# Shaping a nanobody against 5-hydroxyisourate hydrolase

Let's begin with the surface our nanobody covers on 5-hydroxyisourate hydrolase from Actinomycetes. It is a patch of strands and adjoining loops, where leucines and prolines lie among histidines, arginines and aspartates. All the structures and binding outcomes here are computational estimates, and none has been measured.

Here is the target: MPHLTTHVLDAGSGRPAAGVGVTLRTAAGEVLATGETDADGRTGLGPDVLPRGDLELRFDTGAYHRASGTPTFHPYVVVAFSVTGTGHLHVPLLLSPFAYSTYRGS

Here is the starting nanobody: QVQLQESGGGLVQAGGSLRLSCAASGRTFSDYDMGWFRKAPGKEREFVAAIFSDFGIPYYADSVKGRFAFSRDNAKNTVYLQMNSLKPEDTAVYYCVAKDPYSGSTRKPGPDDYWGQGTQVTVSS

Co-folded model of the target and the binder:
């Protein structure tokens, strides 16, 4: 299992958000991994062991909404989080066209 | 190991309601995605609904959206499918499934899924 997993749900449609581009970067801008959410809105990213420090997940939510003709306030979403250990990290995103929420998952 | 047992099926007239239950034993299922599939005579199993382990938000096949409501009670290791406005086309054996969130799609049967035995729902016109 990848050290980092994410899950994108489309709160507007009530469905998982498939085909969302996701990029994992260090705070300094180094790309560690890229991926795309699957039919369940899930993907795992990055090396088996993430570097400690602050990382960012960028979700290409603007492209996702454009594909369905859905207007959105958010051209993309960036979730920053800190890696302090070696345990699995889950960073979910609940996405609407004009709002989003995230939390530390398990 | 997860063992699943469905209940609540039966015969109902079109427009009526039924509530299916699926109880898990062996371990808690809070870490699993849960789903319902159905098999009508002469058809392959089809996806009905799923509820994800991390959000607890259900989603539905288009054919049942707005009529069925899927819910999860982790304290009782039980999920429910409330089926309203039933149609003859809903006649099928309904199966509860538990799926590891990292081992496949909630919309398709997988080789590592845990399945119940099924409960018959028959909707008469």
């Amino acid at each position: 299992m990848p050290h980092l997993t994410t899950h994108v749900l489309d709160a507007g449609s009530g469905r998982p958000a498939a085909g969302v581009g996701v990029t994992l970067r260090t705070a300094a801008g180094e790309v560690l991994a890229t991926g795309e959410t699957d039919a369940d809105g899930r993907t795992g990213l990055g090396p088996d062991v993430l570097p400690r420090g602050d990382l960012e997940l960028r979700f290409d939510t603007g492209a996702y909404h454009r594909a369905s003709g859905t207007p959105t306030f958010h051209p993309y979403v960036v979730v920053a989080f800190s890696v302090t250990g070696t345990g699995h990290l889950h960073v979910p995103l609940l996405l609407s066209p004009f709002a989003y929420s995230t939390y530390r998952g398990s | 190991q997860v063992q699943l047992q469905e209940s609540g099926g039966g015969l109902v007239q079109a427009g009526g309601s039924l509530r299916l239950s699926c109880a898990a034993s062996g371990r808690t299922f809070s870490d699993y995605d849960m789903g319902w599939f159905r098999k009508a005579p002469g058809k392959e199993r089809e996806f009905v609904a799923a509820i994800f382990s991390d959000f607890g938000i259900p989603y539905y096949a288009d054919s049942v959206k707005g009529r069925f409501a899927f819910s999860r009670d982790n304290a009782k290791n039980t999920v429910y499918l409330q089926m309203n406005s039933l149609k003859p086309e809903d006649t099928a054996v309904y199966y509860c499934v538990a799926k590891d969130p990292y081992s496949g799609s909630t919309r398709k049967p997988g080789p590592d899924d845990y399945w119940g035995q099924g409960t018959q729902v028959t909707v008469s016109s």

We number each chain sequentially, without an antibody numbering scheme. At the outset, the binder's CDR2 loop lies across target H7, L9 and P16, while CDR3 reaches target D40 and R42. In CDR1, D33 forms a salt bridge with that same R42. Each round mutates the best design so far.

## Round 1: F52W, D54Y and F55I

We make F52W, D54Y and F55I in CDR2, and the variant underperforms badly in silico. Originally, both phenylalanines rest against target H7 and L9, while binder D54 hydrogen-bonds to target H7 and H90. The variant has no reliable placement on the target. Larger rings at 52 and 54 may crowd the site, but we can't separate the three mutations.

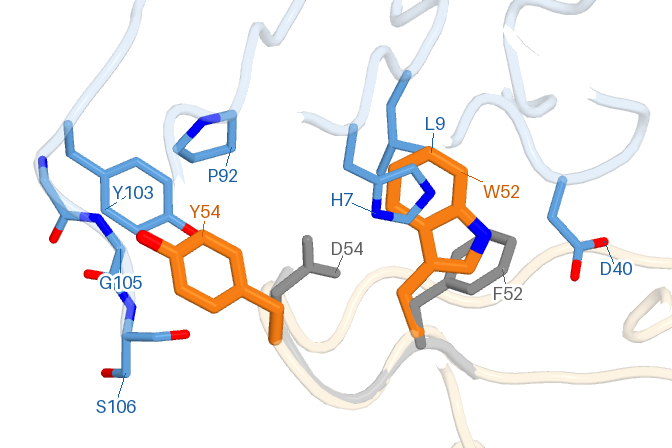
F52W and D54Y are overlaid on the earlier pose near target H7, L9 and Y103, with old side chains gray, new ones orange and target residues blue. In every panel, a dashed line is a polar contact in that particular model; the text counts only contacts that most of the models share.

## Round 2: D54S

With D54S alone, the predicted effect is strongly negative. Besides bonding to the histidines, the aspartate forms a salt bridge with target R42. Serine is shorter and uncharged, so it cannot keep that bridge. This may matter in the starting design, though the variant's position is too uncertain to tell.

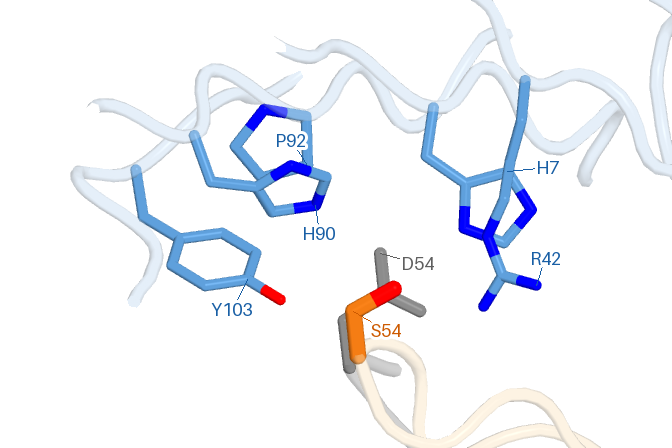
D54S is overlaid on the earlier pose beside target H7, R42 and H90.

## Round 3: F55W, S105D and T106I

Together, F55W, S105D and T106I are predicted to diminish binding sharply. Binder F55 sits among target H7, L9, P92 and Y103. In CDR3, S105 only grazes target D40, whereas T106 hydrogen-bonds to it. No convincing complex emerges. Tryptophan's bulk, the added charge or the loss of threonine's hydroxyl could each contribute.

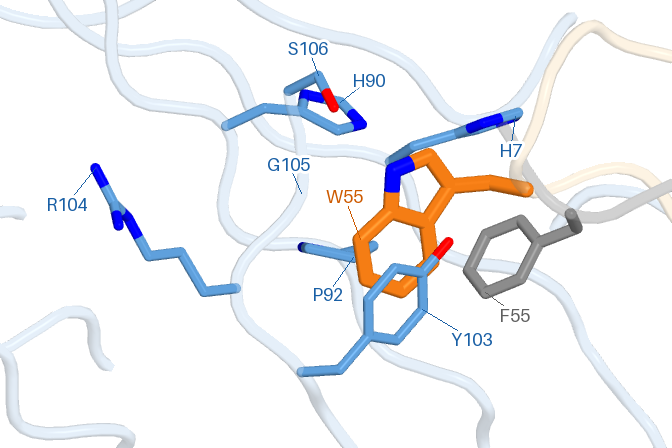
F55W is superimposed on the earlier pose near target H7, P92 and Y103.

## Round 4: F52Y, P101W and Y102W

F52Y, P101W and Y102W give a much poorer predicted binder. In the starting CDR3, the backbone of P101 hydrogen-bonds to target R42, and Y102 leans on target M1 and T5. All three replacements are larger, so crowding is plausible, but we have no trustworthy arrangement to inspect.

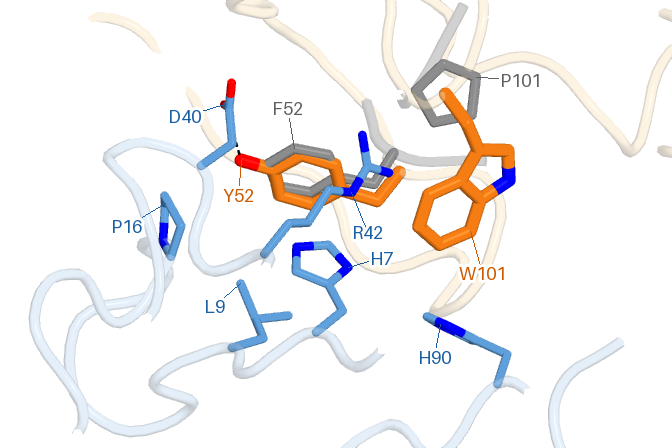
F52Y and P101W appear with target H7, L9, P16 and R42.

## Round 5: F52D

F52D, on its own, is expected to make a far weaker binder. The phenylalanine touches target H7, L9, P16, D40 and R42. The variant's contacts are unresolved, but aspartate would presumably give up that broad nonpolar cover and bring a negative charge near target D40.

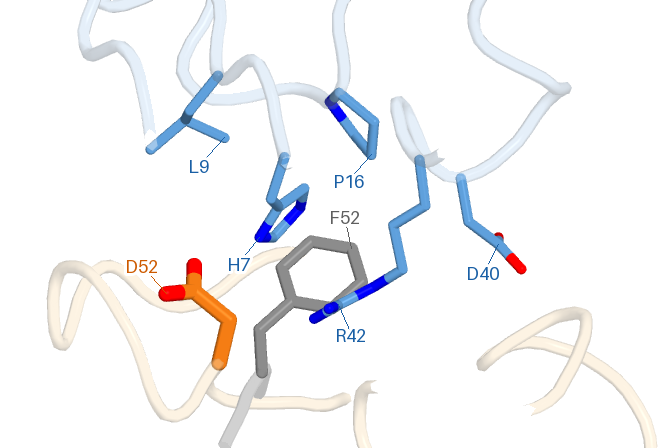
F52D is shown among target H7, L9, P16, D40 and R42.

## Round 6: D33G, F52V and D54T

Next come D33G, F52V and D54T, with a large negative predicted effect. Both binder aspartates pair with target R42, and neither replacement carries a charge. Valine also has much less reach than phenylalanine. Any of these losses might explain why the variant finds no well-defined position.

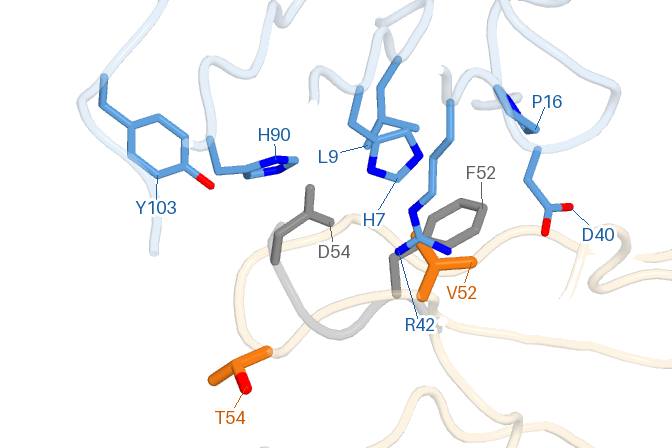
F52V and D54T are laid onto the earlier pose near target H7, L9, R42 and H90.

## Round 7: F52K

The single mutation F52K underperforms by a wide margin in silico. Lysine could in principle pair with target D40, yet no dependable complex forms. Since both charges fare poorly at binder position 52, we can infer that the surface around target L9 and P16 prefers a nonpolar partner.

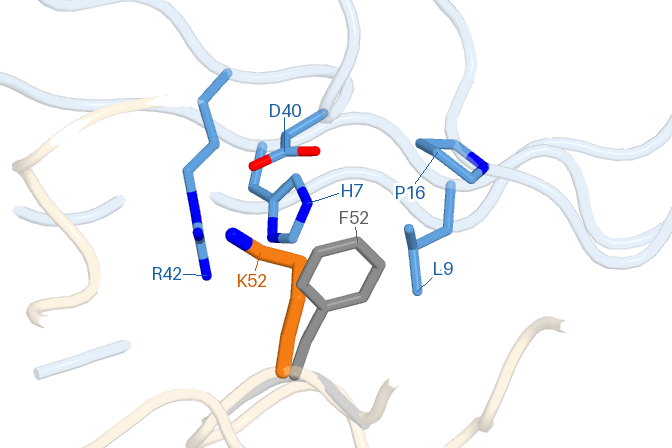
F52K is overlaid on the earlier pose among target L9, P16, D40 and R42.

## Round 8: F52L, D54G and F55L

Combining F52L, D54G and F55L is predicted to diminish binding greatly. The leucines remain hydrophobic but lack the flat faces that meet target H7 and L9. Glycine has no side chain to offer target H90 or R42, and may loosen the loop. With the variant's placement unsettled, these remain possibilities.

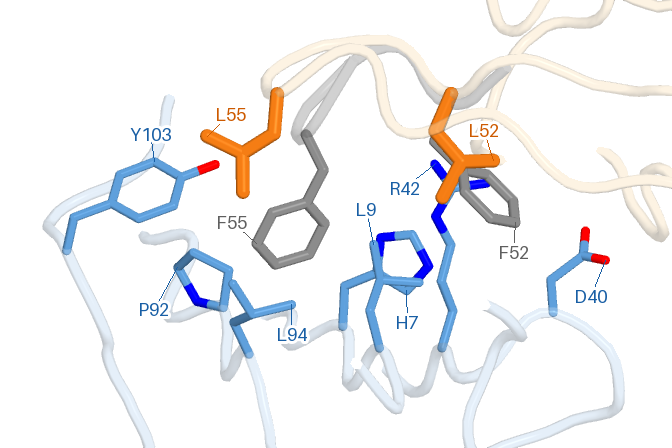
F55L and F52L are superimposed on the earlier pose near target H7, L9, P92 and Y103.

## Round 9: I57V, Y59F and T106Q

With I57V, Y59F and T106Q, we get a far poorer predicted binder. Binder I57 contacts target L9 and L94, and binder Y59 lies against target R15 and P16. Valine may fall short of the leucines, and glutamine may be too long to reproduce threonine's bonding to target D40. The new contacts can't be assigned, and the starting nanobody remains the best design so far.

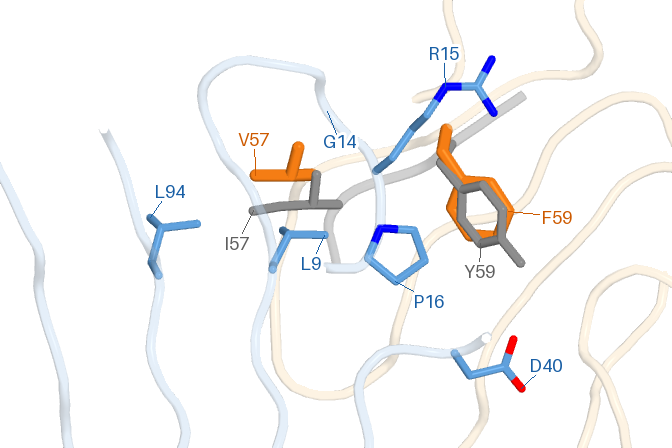
Y59F and I57V appear beside target L9, R15, P16 and L94.

## Round 10: I57F, P58A and Y59F

Now we make I57F, P58A and Y59F, and the variant outperforms the starting design in silico. Binder F57 keeps the contacts with target L9 and L94 and extends to D10, G14 and R15. Binder position 58 only brushes target G14, before and after. F59 holds on to target P16 but loses R15 in this model.

Elsewhere, binder D54 loses its backbone hydrogen bond to target Y103, and binder F55 leaves target H7. The wider reach of F57 is a plausible source of the gain, although it isn't tested alone. We carry all three mutations forward.

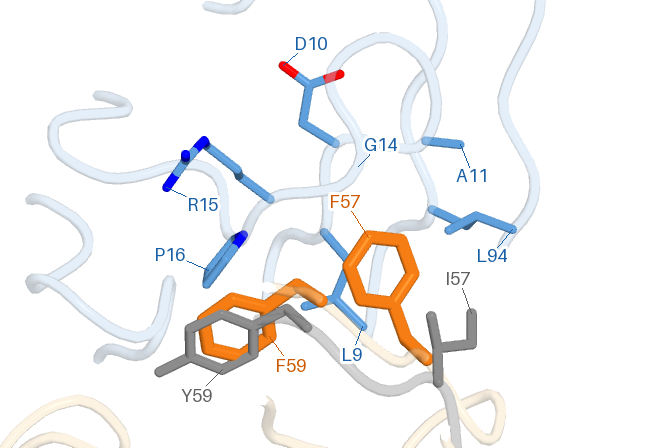
I57F and Y59F are shown with target L9, D10, G14, R15, P16 and L94.

## Round 11: S105D

S105D is predicted to boost binding. Where serine scarcely reaches target D40, aspartate settles against target A39. It also puts a negative charge near D40, so the added contact apparently outweighs any repulsion. We keep it. Notice that it was also part of round 3: a group's outcome needn't describe each member.

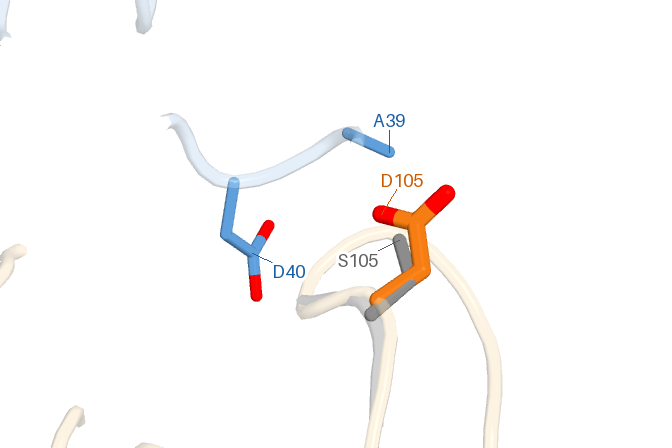
S105D is shown next to target A39 and D40.

## Round 12: P101F

For P101F, the predicted effect is negative. Proline's backbone hydrogen bond to target R42 disappears, and phenylalanine finds no lasting contact in exchange. Proline may help hold CDR3 in a suitable shape, or the large ring may simply not fit. P101 stays.

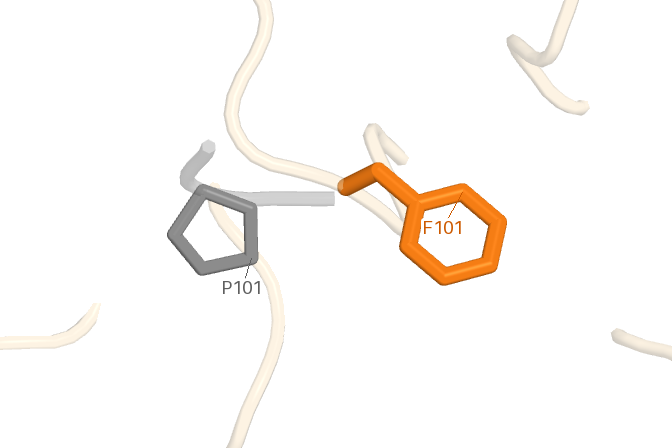
P101F is shown with the old binder laid onto the new pose and no target residue near enough to draw.

## Round 13: D54S, T106S and R107E

D54S, T106S and R107E together yield a better predicted binder, and all three go forward. Binder S54 retains the hydrogen bonds to target H7 and H90, while giving up target P92 and Y103. Binder F55 gains a backbone hydrogen bond to Y103. Binder S106 packs less against target D40 but preserves the hydrogen bonding.

At binder position 107, arginine's hydrogen bond to the backbone of target A39 gives way to a glutamate salt bridge with target R15. That charge match may help, though we can't isolate it.

Why is D54S tolerated here, unlike in round 2? Going into this round, the aspartate no longer bridges to target R42, so its charge may matter less. The accompanying mutations could also be compensating.

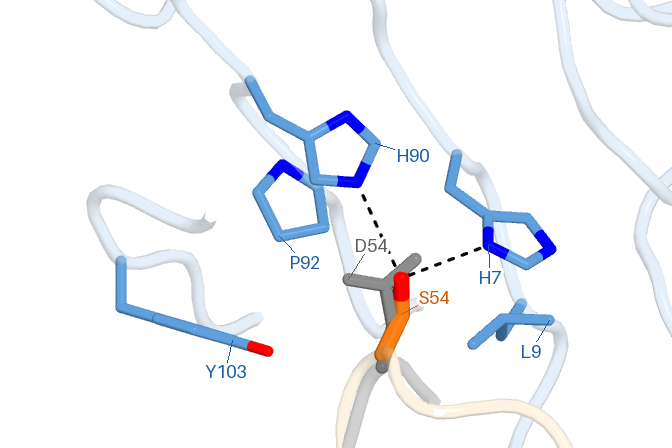
D54S appears among target H7, H90, P92 and Y103.

## Round 14: F55H, Y102L and E107D

The variant with F55H, Y102L and E107D is expected to be a much weaker binder. By now, binder F55 nestles among target P92, L93, L94, S101 and Y103, a largely nonpolar setting that may suit histidine poorly. Leucine might lose tyrosine's contact with target T5, and the shorter aspartate might miss target R15. No reliable complex is available to distinguish these explanations, and we keep none of the three.

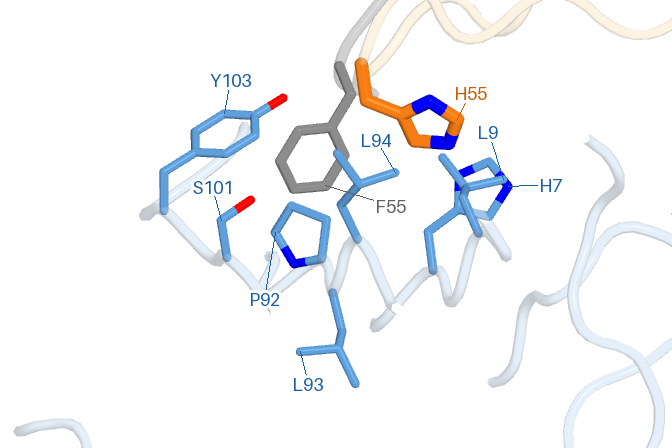
F55H is overlaid on the earlier pose near target P92, L93, L94 and Y103.

## Round 15: F52L, P101V and G104S

With F52L, P101V and G104S, the design underperforms heavily in silico and is set aside. Binder L52 still touches target H7 and L9 but no longer reaches P16 or D40. Binder V101 keeps the backbone bond to target R42 and adds packing there, while position 104 stays peripheral. Binder K65 and D105 also lose contact with target S13 and A39, respectively. Reduced coverage at 52 is a reasonable suspect, but an unproven one.

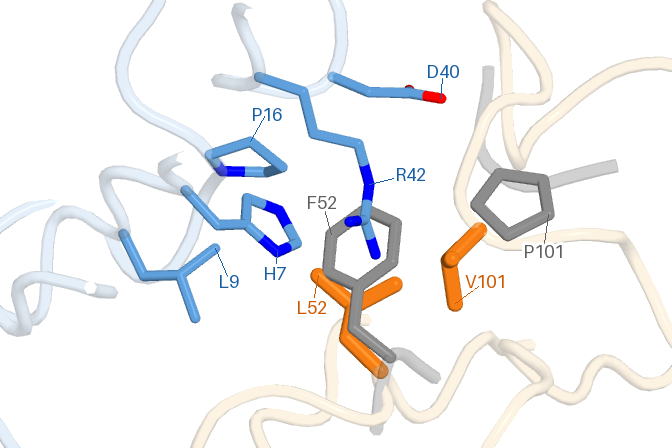
F52L and P101V are shown with target H7, L9, P16, D40 and R42.

## Round 16: F52Y, S53A and F57I

F52Y, S53A and F57I are predicted to diminish binding substantially. Binder I57 touches only target L94, giving up L9, D10, G14 and R15. Binder Y52 loses target D40, and framework K65 loses its bond to the backbone of target S13. Binder position 53 remains at the fringe of target Y103. The lost packing fits a preference for phenylalanine at 52 and 57, though their contributions are entangled.

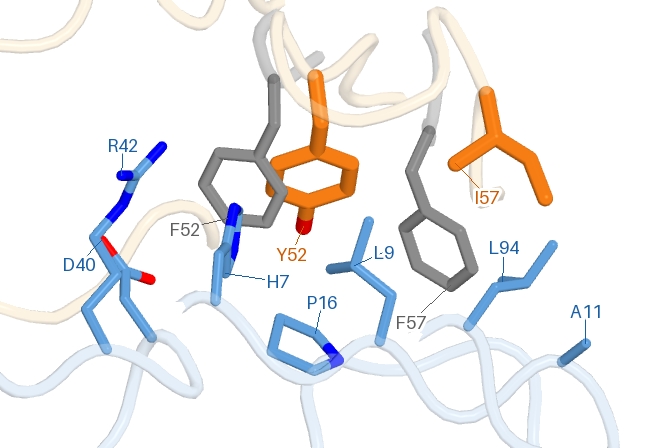
F52Y and F57I appear near target H7, L9, P16, D40 and L94.

## What this target wants from a binder

The best design overall comes from round 13. It carries D54S, I57F, P58A, Y59F, S105D, T106S and R107E, and is a far better predicted binder than the starting nanobody, with a confidently modelled interface.

Here is its sequence: QVQLQESGGGLVQAGGSLRLSCAASGRTFSDYDMGWFRKAPGKEREFVAAIFSSFGFAFYADSVKGRFAFSRDNAKNTVYLQMNSLKPEDTAVYYCVAKDPYSGDSEKPGPDDYWGQGTQVTVSS

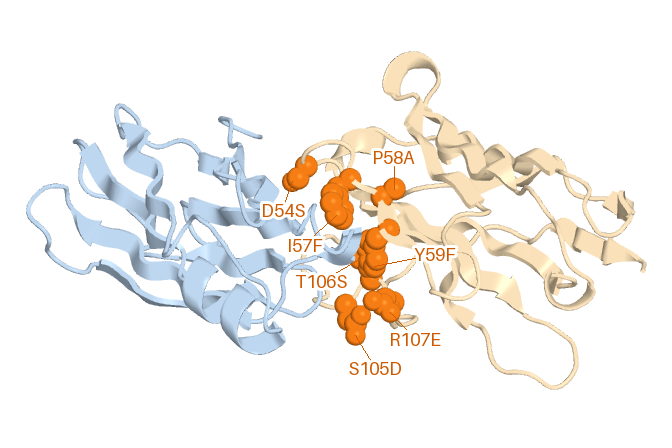
The whole final complex shows the target in pale blue and the binder in pale orange, with side chains that differ from the start as orange spheres.

The predictions favor a CDR2 rich in phenylalanine. F52 covers target H7, L9 and P16; F55 meets the target patch around P92 and Y103; F57 spans target L9, G14 and L94; and F59 rests on target R15 and P16. Among these rings, position 54 suits a small side chain that hydrogen-bonds to target H7 and H90, with the choice of serine or aspartate apparently depending on the rest of the binder.

Around that core, they favor polar partners. Binder D33 and the backbone of P101 engage target R42, a hydroxyl at binder position 106 bonds to target D40, and binder E107 pairs with target R15. Binder D105 against target A39 is the only gain traced to a single mutation.

They argue against a charge at binder position 52 and phenylalanine at 101. More tentatively, since the evidence comes from combined mutations, they also discourage the other replacements tried for F52 and F55, and a smaller side chain at 57.